Design review of a minibinder against a MarR family regulator

The target was a MarR family winged helix-turn-helix transcriptional regulator from Eubacteriales.

Target sequence: MEQLHYLLMKTHTCLNRWILEKAAALGLSPGQPKVLECLMQNGESNQKAIAEFCEIEQATVGSILSRMERDGLIRRTQYQENRRSLYVSLTEEGRRKGELLNQIFREADALAVSALSQEQRRQFCEILKTVGCSLKASGKDGENE

Starting binder sequence: DESVLEGMTAEEILAYSRRAHRELDRFIEERERRGGLSREDGRYARRRHRFLQRVNKIKNAAYEEELARAQ

Here is the predicted structure of the unmutated complex.
């Protein structure tokens, strides 16, 4: 019987590889799908928020954003209220690719659970949420004080 | 303002969203050509971005409901 941490790693690796392969067909390089997902999900966001969502360093986000801007996928806007931050939003082309990327996510999810009944799919998602919450709670021990 | 979406299908909401995004893009681009957004224009732009994000969430929910009914 394979151990839990190995199963989670293998499952994630397979899912991520499948998604990145399809995203590459849209002309998206590594790193761009996460940024695009952030902006589709959260709307206009500053660079710090994007870095936090993607769980990568701000310098890395800056490089990805520069390339996405050159490719016409994003716009950067500076507001007078917060002149130290640039806010990132999607262009029309960025939103178009974001919709295609969302379809890739839906296809990936459907493939991943294709051998499961609808009840099993519901239970699987609930179990994953419970496991994820346990891991987050362990990391937050001692913050109550 | 979200009342303008009442009775719309997901595809109709998408079309509305695309038009509203283009209008906002032009609004911002025109101000940036003139040296940037004033404080008032910046507040308007941020309000419109937040509104359009809510529109996007409504569109996604409508799409999922339509897909579920088709199955």

Nothing here was measured; every structure and outcome is a computed prediction.

1. With G42->V in place, predicted binding was far weaker than for the starting design, which served as the first baseline. The glycine, in the binder's second helix, had only grazed target Y79, and the mutant could not be placed on the target with confidence. A branched side chain may have crowded this spot or disturbed the helix. The mutation was dropped.

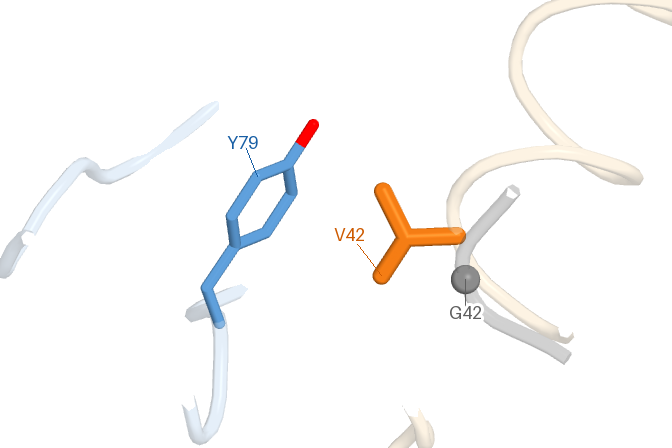
G42->V beside target Y79, with the old side chain in gray, the new one in orange and target residues in blue. Only one of the repeated predictions is pictured each time, with dashes for its possible hydrogen bonds; only those that persist from model to model count as bonds in the text.

2. With D25->W, E32->Q and R39->Q in place, the binder was predicted to match the baseline. In the first helix, W25 lay against target R75 where the aspartate had formed salt bridges with target R75 and R95, while position 32 stayed marginal. In the second helix, Q39 gained a hydrogen bond to target E81. Binder L14 and Y63 also picked up contacts with target E99 and R106, respectively. The gains may have offset the lost salt bridges, but none of the mutations was kept.

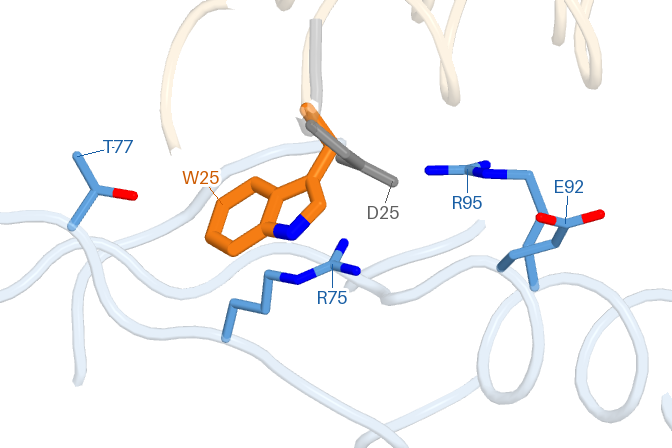
D25->W with target R75, T77, E92 and R95.

3. Relative to the baseline, R22->L, E29->L and A45->N made the design a far poorer predicted binder. The leucines removed the first-helix charges that had paired with target E92 and R75, and N45 put a polar group where alanine had skimmed target Y79. No reliable binding arrangement emerged, and the damage could not be assigned to any one mutation. All three were discarded.

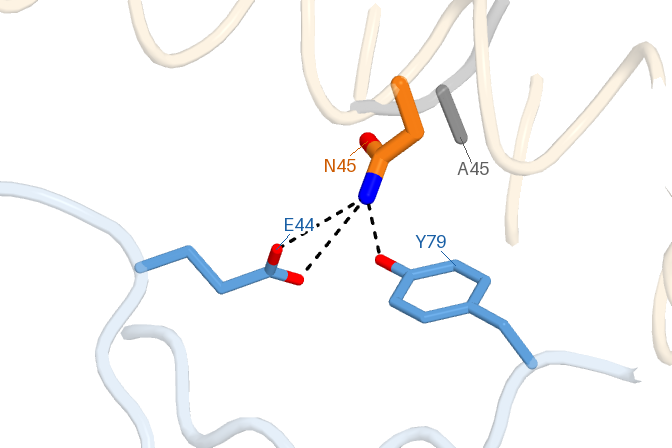
A45->N with target E44 and Y79.

4. With E32->I in place, computed binding was much weaker than for the baseline. Binder E32 had made only glancing contact with target R76 and T77, yet the mutant had no dependable position on the target. The contacts did not explain this. Since glutamine had been tolerated within round 2, the site may prefer a polar, helix-friendly residue. E32 stayed.

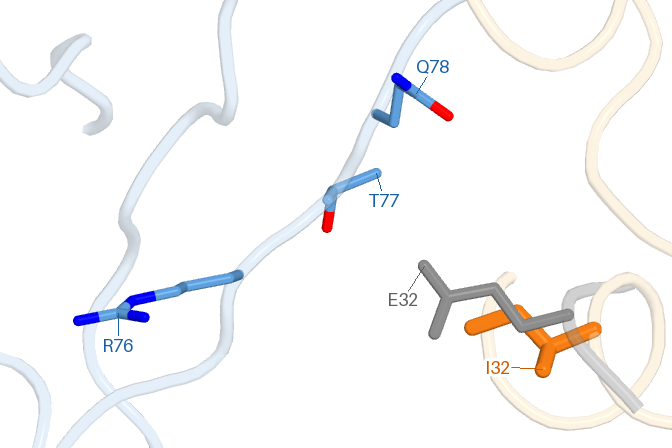
E32->I laid onto the earlier design's pose, with target R76, T77 and Q78.

5. With R22->Y in place, the binder performed about as well as the baseline in the predictions. The arginine had rested against target E92 and formed a salt bridge with it, whereas the tyrosine hardly reached it. That salt bridge therefore seemed dispensable, and its loss alone was unlikely to explain round 3. The baseline was unchanged.

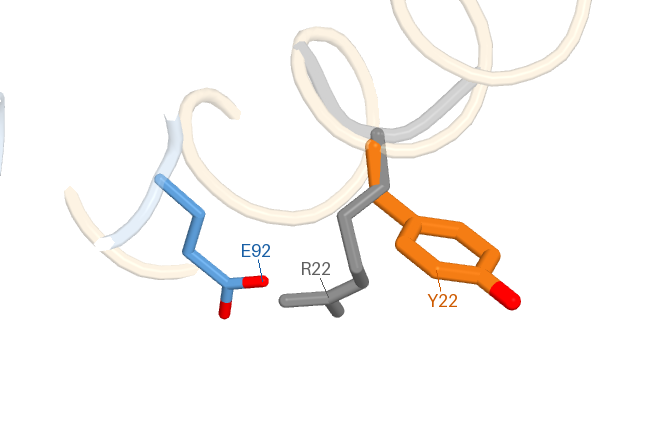
R22->Y beside target E92.

6. Relative to the baseline, H49->F and K59->I gave an equivalent predicted binder. Both lay in the second helix. F49 gave up the histidine's hydrogen bond to target E44 but sat against target E44 and S89, while I59 lost the lysine's salt bridge to target E99. Binder R18 paired with that glutamate instead, and binder Y63 and Q71 gained hydrogen bonds to target R106 and Q118, respectively, which may have compensated. Neither mutation was carried forward.

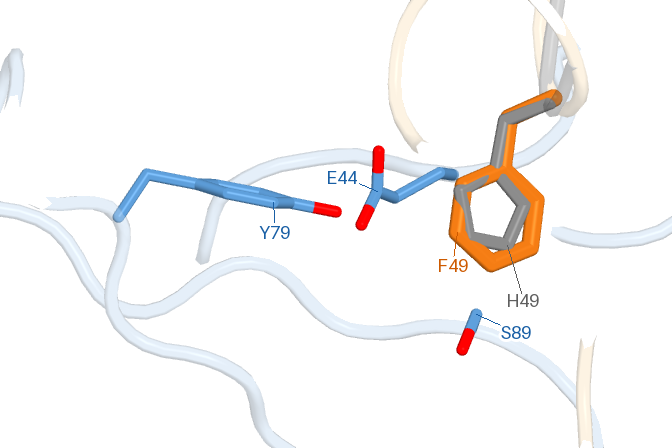
H49->F with target E44, Y79 and S89.

7. With H21->S, A45->V and K59->Y in place, predicted binding was stronger than for the baseline. Binder H21 had hydrogen-bonded to target R95; the smaller serine settled against target E92. V45 made fuller contact with target Y79, a suitable partner for a nonpolar side chain, while Y59 held no lasting contact. Along the first helix, L14 and R18 engaged target E99, and D25 met target T91 but lost its salt bridge to R95. A closer fit may have helped, though no mutation was tested alone. This design became the baseline.

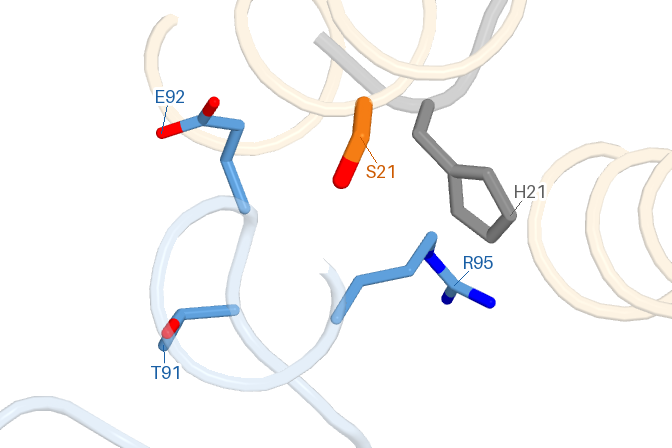
H21->S with target T91, E92 and R95.

8. With R18->E in place, the binder was predicted to underperform the baseline by a wide margin. This first-helix arginine had formed a salt bridge with target E99, whereas the glutamate merely brushed target E92. Binder Y59 came to rest on target E99, but binder N60 lost its hydrogen bond to target N102. Placing a negative charge near two target glutamates probably added repulsion to the loss of the pairing. The mutation was rejected.

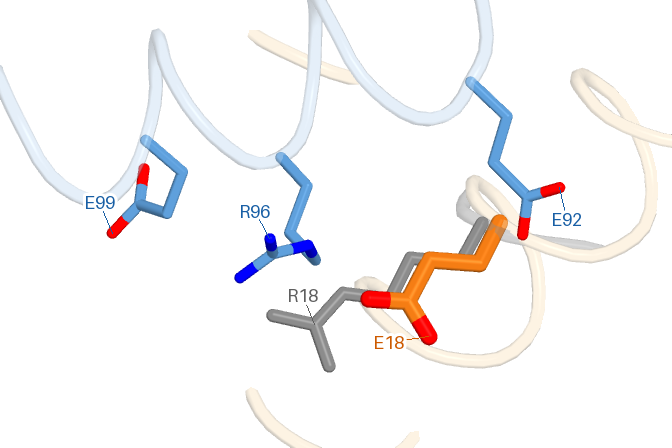
R18->E with target E92, R96 and E99.

9. Relative to the baseline, I28->V and E29->Y made the design a much poorer binder in the predictions. V28 still lay against target R75, but Y29 lost the glutamate's salt bridge to that arginine and found no stable partner. The hydrogen bond from binder N60 to target N102 also disappeared. A looser hold on target R75 was a plausible cause, although the smaller side chain and the missing charge could not be separated. Both mutations were dropped.

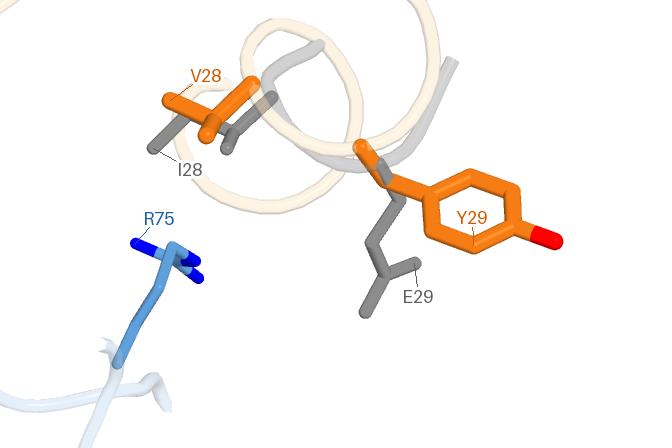
I28->V and E29->Y beside target R75.

10. With N56->W in place, modelled binding was stronger than for the baseline. The asparagine, in the second helix, had scarcely reached target M40. The tryptophan spread across target M40, E99 and N102, and elsewhere binder S21 gained a hydrogen bond to target R95. The broad ring probably helped by covering the methionine and the carbon portions of its polar neighbours. This single mutation was carried into the new baseline.

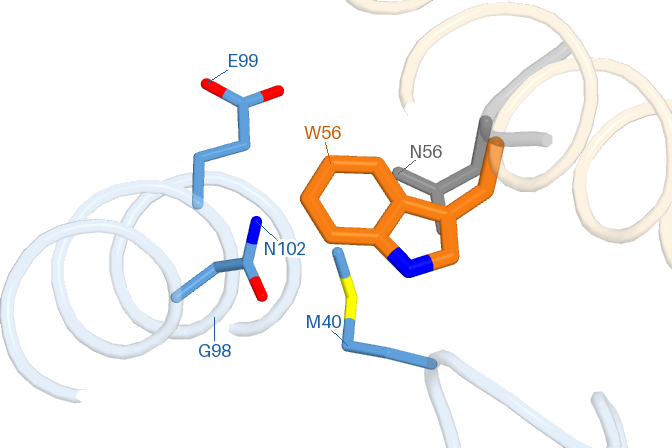
N56->W with target M40, G98, E99 and N102.

11. With R22->K in place, the binder matched the baseline in predicted binding. Lysine preserved the positive charge but lost the arginine's salt bridge and close contact with target E92. As in round 5, the pairing seemed to contribute little, perhaps because water competes well for surface charges. R22 was retained.

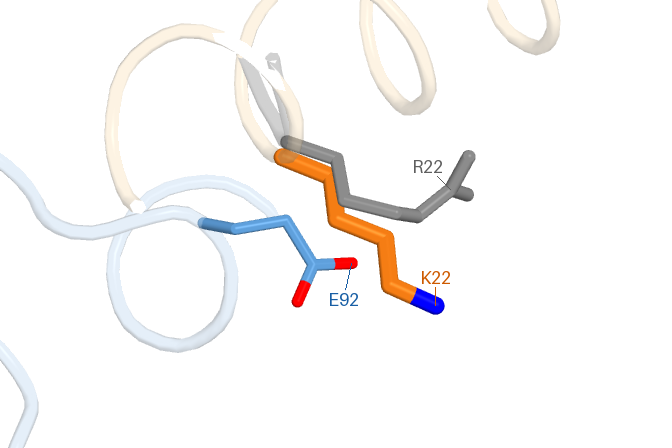
R22->K beside target E92.

12. Relative to the baseline, S38->Y and Y59->W produced a poorer predicted binder. Y38, in the binder's loop, leaned on target Q80 more than the serine had, but binder L37 lost its backbone hydrogen bond to that residue and binder R39 lost contact with it. W59 only skimmed target N102, Q103 and R106, much as the tyrosine had skimmed R106, and binder N60 lost its bond to target N102. Either bulky replacement may have displaced useful neighbours. Neither was kept.

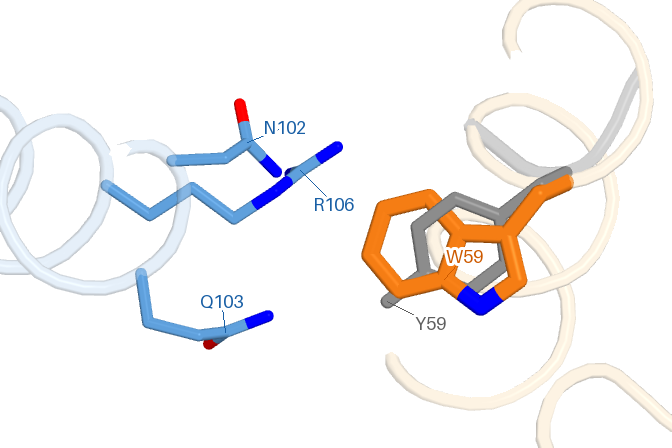
Y59->W with target N102, Q103 and R106.

13. With D25->T in place, binding was predicted to be far weaker than for the baseline. Despite lying near the like charge of target E92, the aspartate had hydrogen-bonded to that residue's backbone, touched target T91 and formed a salt bridge with target R75. Threonine kept only faint contact with R75 and E92. Binder S21, R39 and H49 also lost interactions with target R95, Q80 and S89, respectively, suggesting that D25 helped seat both helices. The baseline stood.

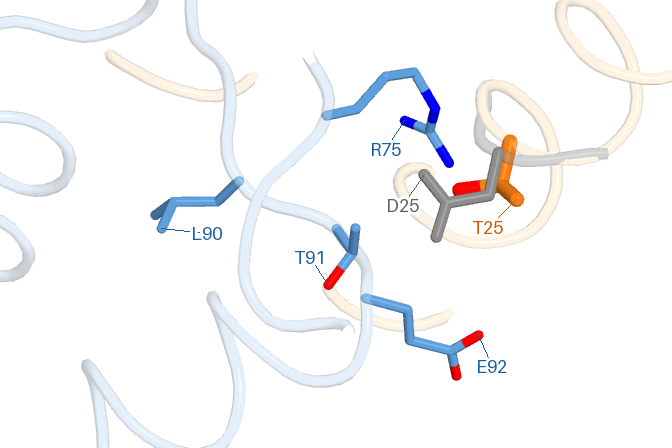
D25->T with target R75, L90, T91 and E92.

14. With L14->D, G42->N and Q53->S in place, the binder fell far below the baseline in predicted binding. No trustworthy complex was obtained, so only the old contacts offered clues. D14 put an acid where leucine had lain against target E99, N42 added bulk near target Y79, and S53 shortened a side chain that had reached target Q41, N42 and G43. Any of these could have hurt, and the change at position 42 echoed round 1. All were discarded.

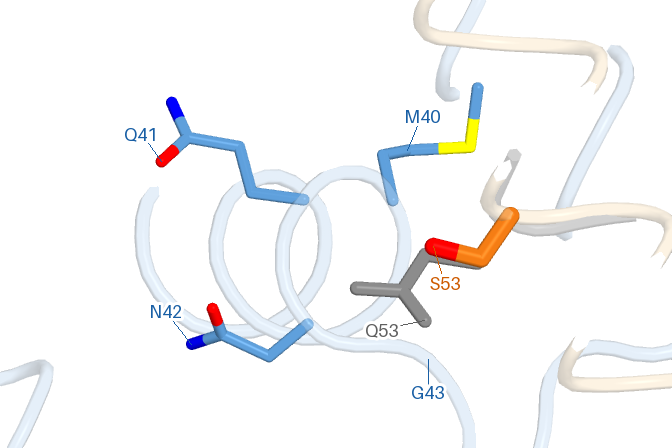
Q53->S laid onto the earlier design's pose, with target M40, Q41, N42 and G43.

15. Relative to the baseline, Q53->E made the design a poorer predicted binder. The similarly shaped glutamate stayed against target N42 and G43 but lost the hydrogen bond to the backbone of target Q41. Binder S21 also lost its bond to target R95. Glutamine can donate a hydrogen bond to a backbone carbonyl and charged glutamate cannot, which probably explained the difference. Q53 was retained.

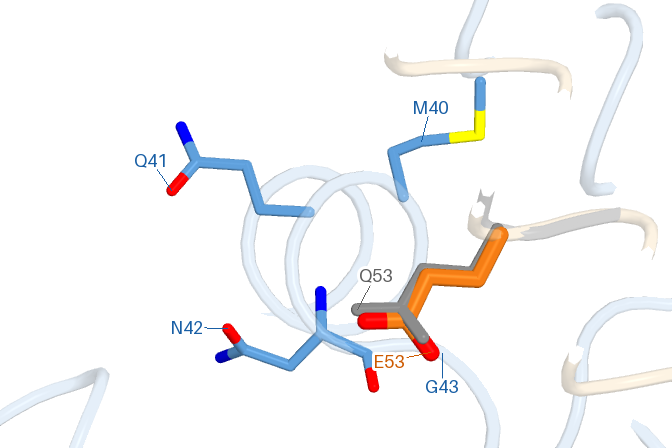
Q53->E with target M40, Q41, N42 and G43.

16. With R18->Y and I28->Y in place, computed binding was stronger than for the baseline. Y18 exchanged the salt bridge to target E99 for contact with target R95 and R96, and Y28 lay against target R75 as the isoleucine had. Aromatic rings often pair well with arginine, which may have favored either mutation. Binder Y59 now touched and hydrogen-bonded to target E99, and binder S21 bonded to the backbone of target E92, although binder E29 lost its salt bridge to target R75. Both mutations entered the baseline.

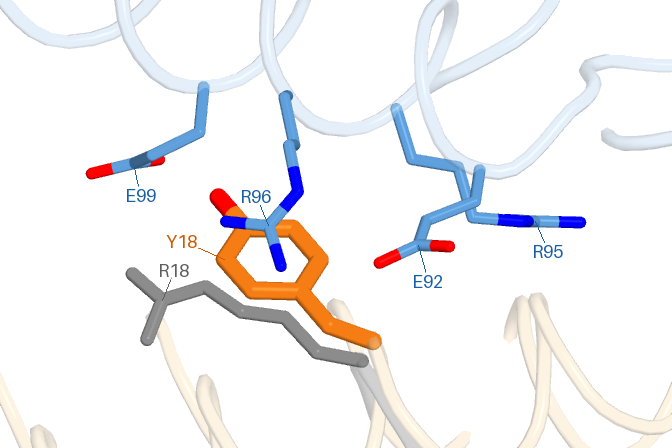
R18->Y with target E92, R95, R96 and E99.

17. With D25->N in place, the binder was predicted to underperform the baseline. Asparagine made a hydrogen bond to target R75 in place of the salt bridge, and lost the contacts with target T91 and the backbone of E92. Removing the negative charge near target E92 apparently did not repay those losses. The mutation was dropped.

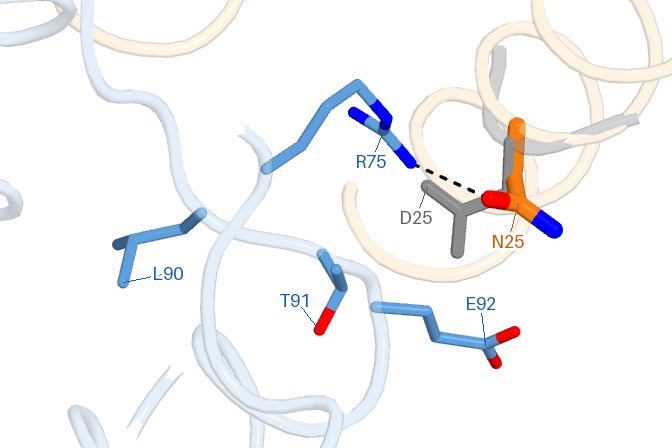
D25->N with target R75, L90, T91 and E92.

The best design came from round 16 and carried R18->Y, H21->S, I28->Y, A45->V, N56->W and K59->Y. It was predicted to bind far better than the starting design, and its interface was modelled with confidence.

Final binder sequence: DESVLEGMTAEEILAYSYRASRELDRFYEERERRGGLSREDGRYVRRRHRFLQRVWKIYNAAYEEELARAQ

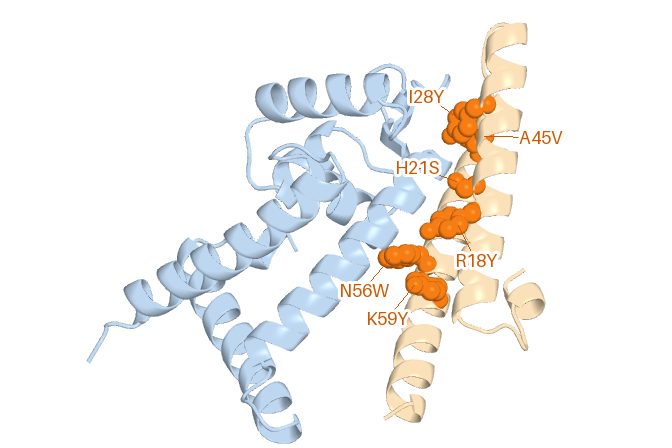
The whole final complex, with the target in pale blue, the binder in pale orange and the side chains that differ from the start as orange spheres.

On the binder's first helix, the predictions favored aspartate at position 25, facing target R75 and the backbone of E92. Asparagine was worse and threonine far worse, while tryptophan broke even in an earlier combination, perhaps by supplying contact of its own. Tyrosines at 18 and 28, tested only together, suited the target's arginines. A small polar S21 fitted beside target E92 and R95, and L14 lay against target E99. Position 22 tolerated both tyrosine and lysine.

On the second helix, the predictions most clearly favored a large aromatic at 56, over target M40, E99 and N102, and a hydrogen-bond donor at 53 for the backbone of target Q41. Binder V45, R46 and the loop residue L37 gathered around target Y79, and binder H49 met target E44 and S89. Binder Y59, N60, Y63 and E64 made polar contacts along the target helix from E99 to R106, though their separate contributions were not established.

The predictions argued against an acid at binder positions 18 or 53, isoleucine at 32 and added bulk at G42. On the weaker evidence of combined mutations, they also discouraged replacing E29 or enlarging positions 38 and 59 together.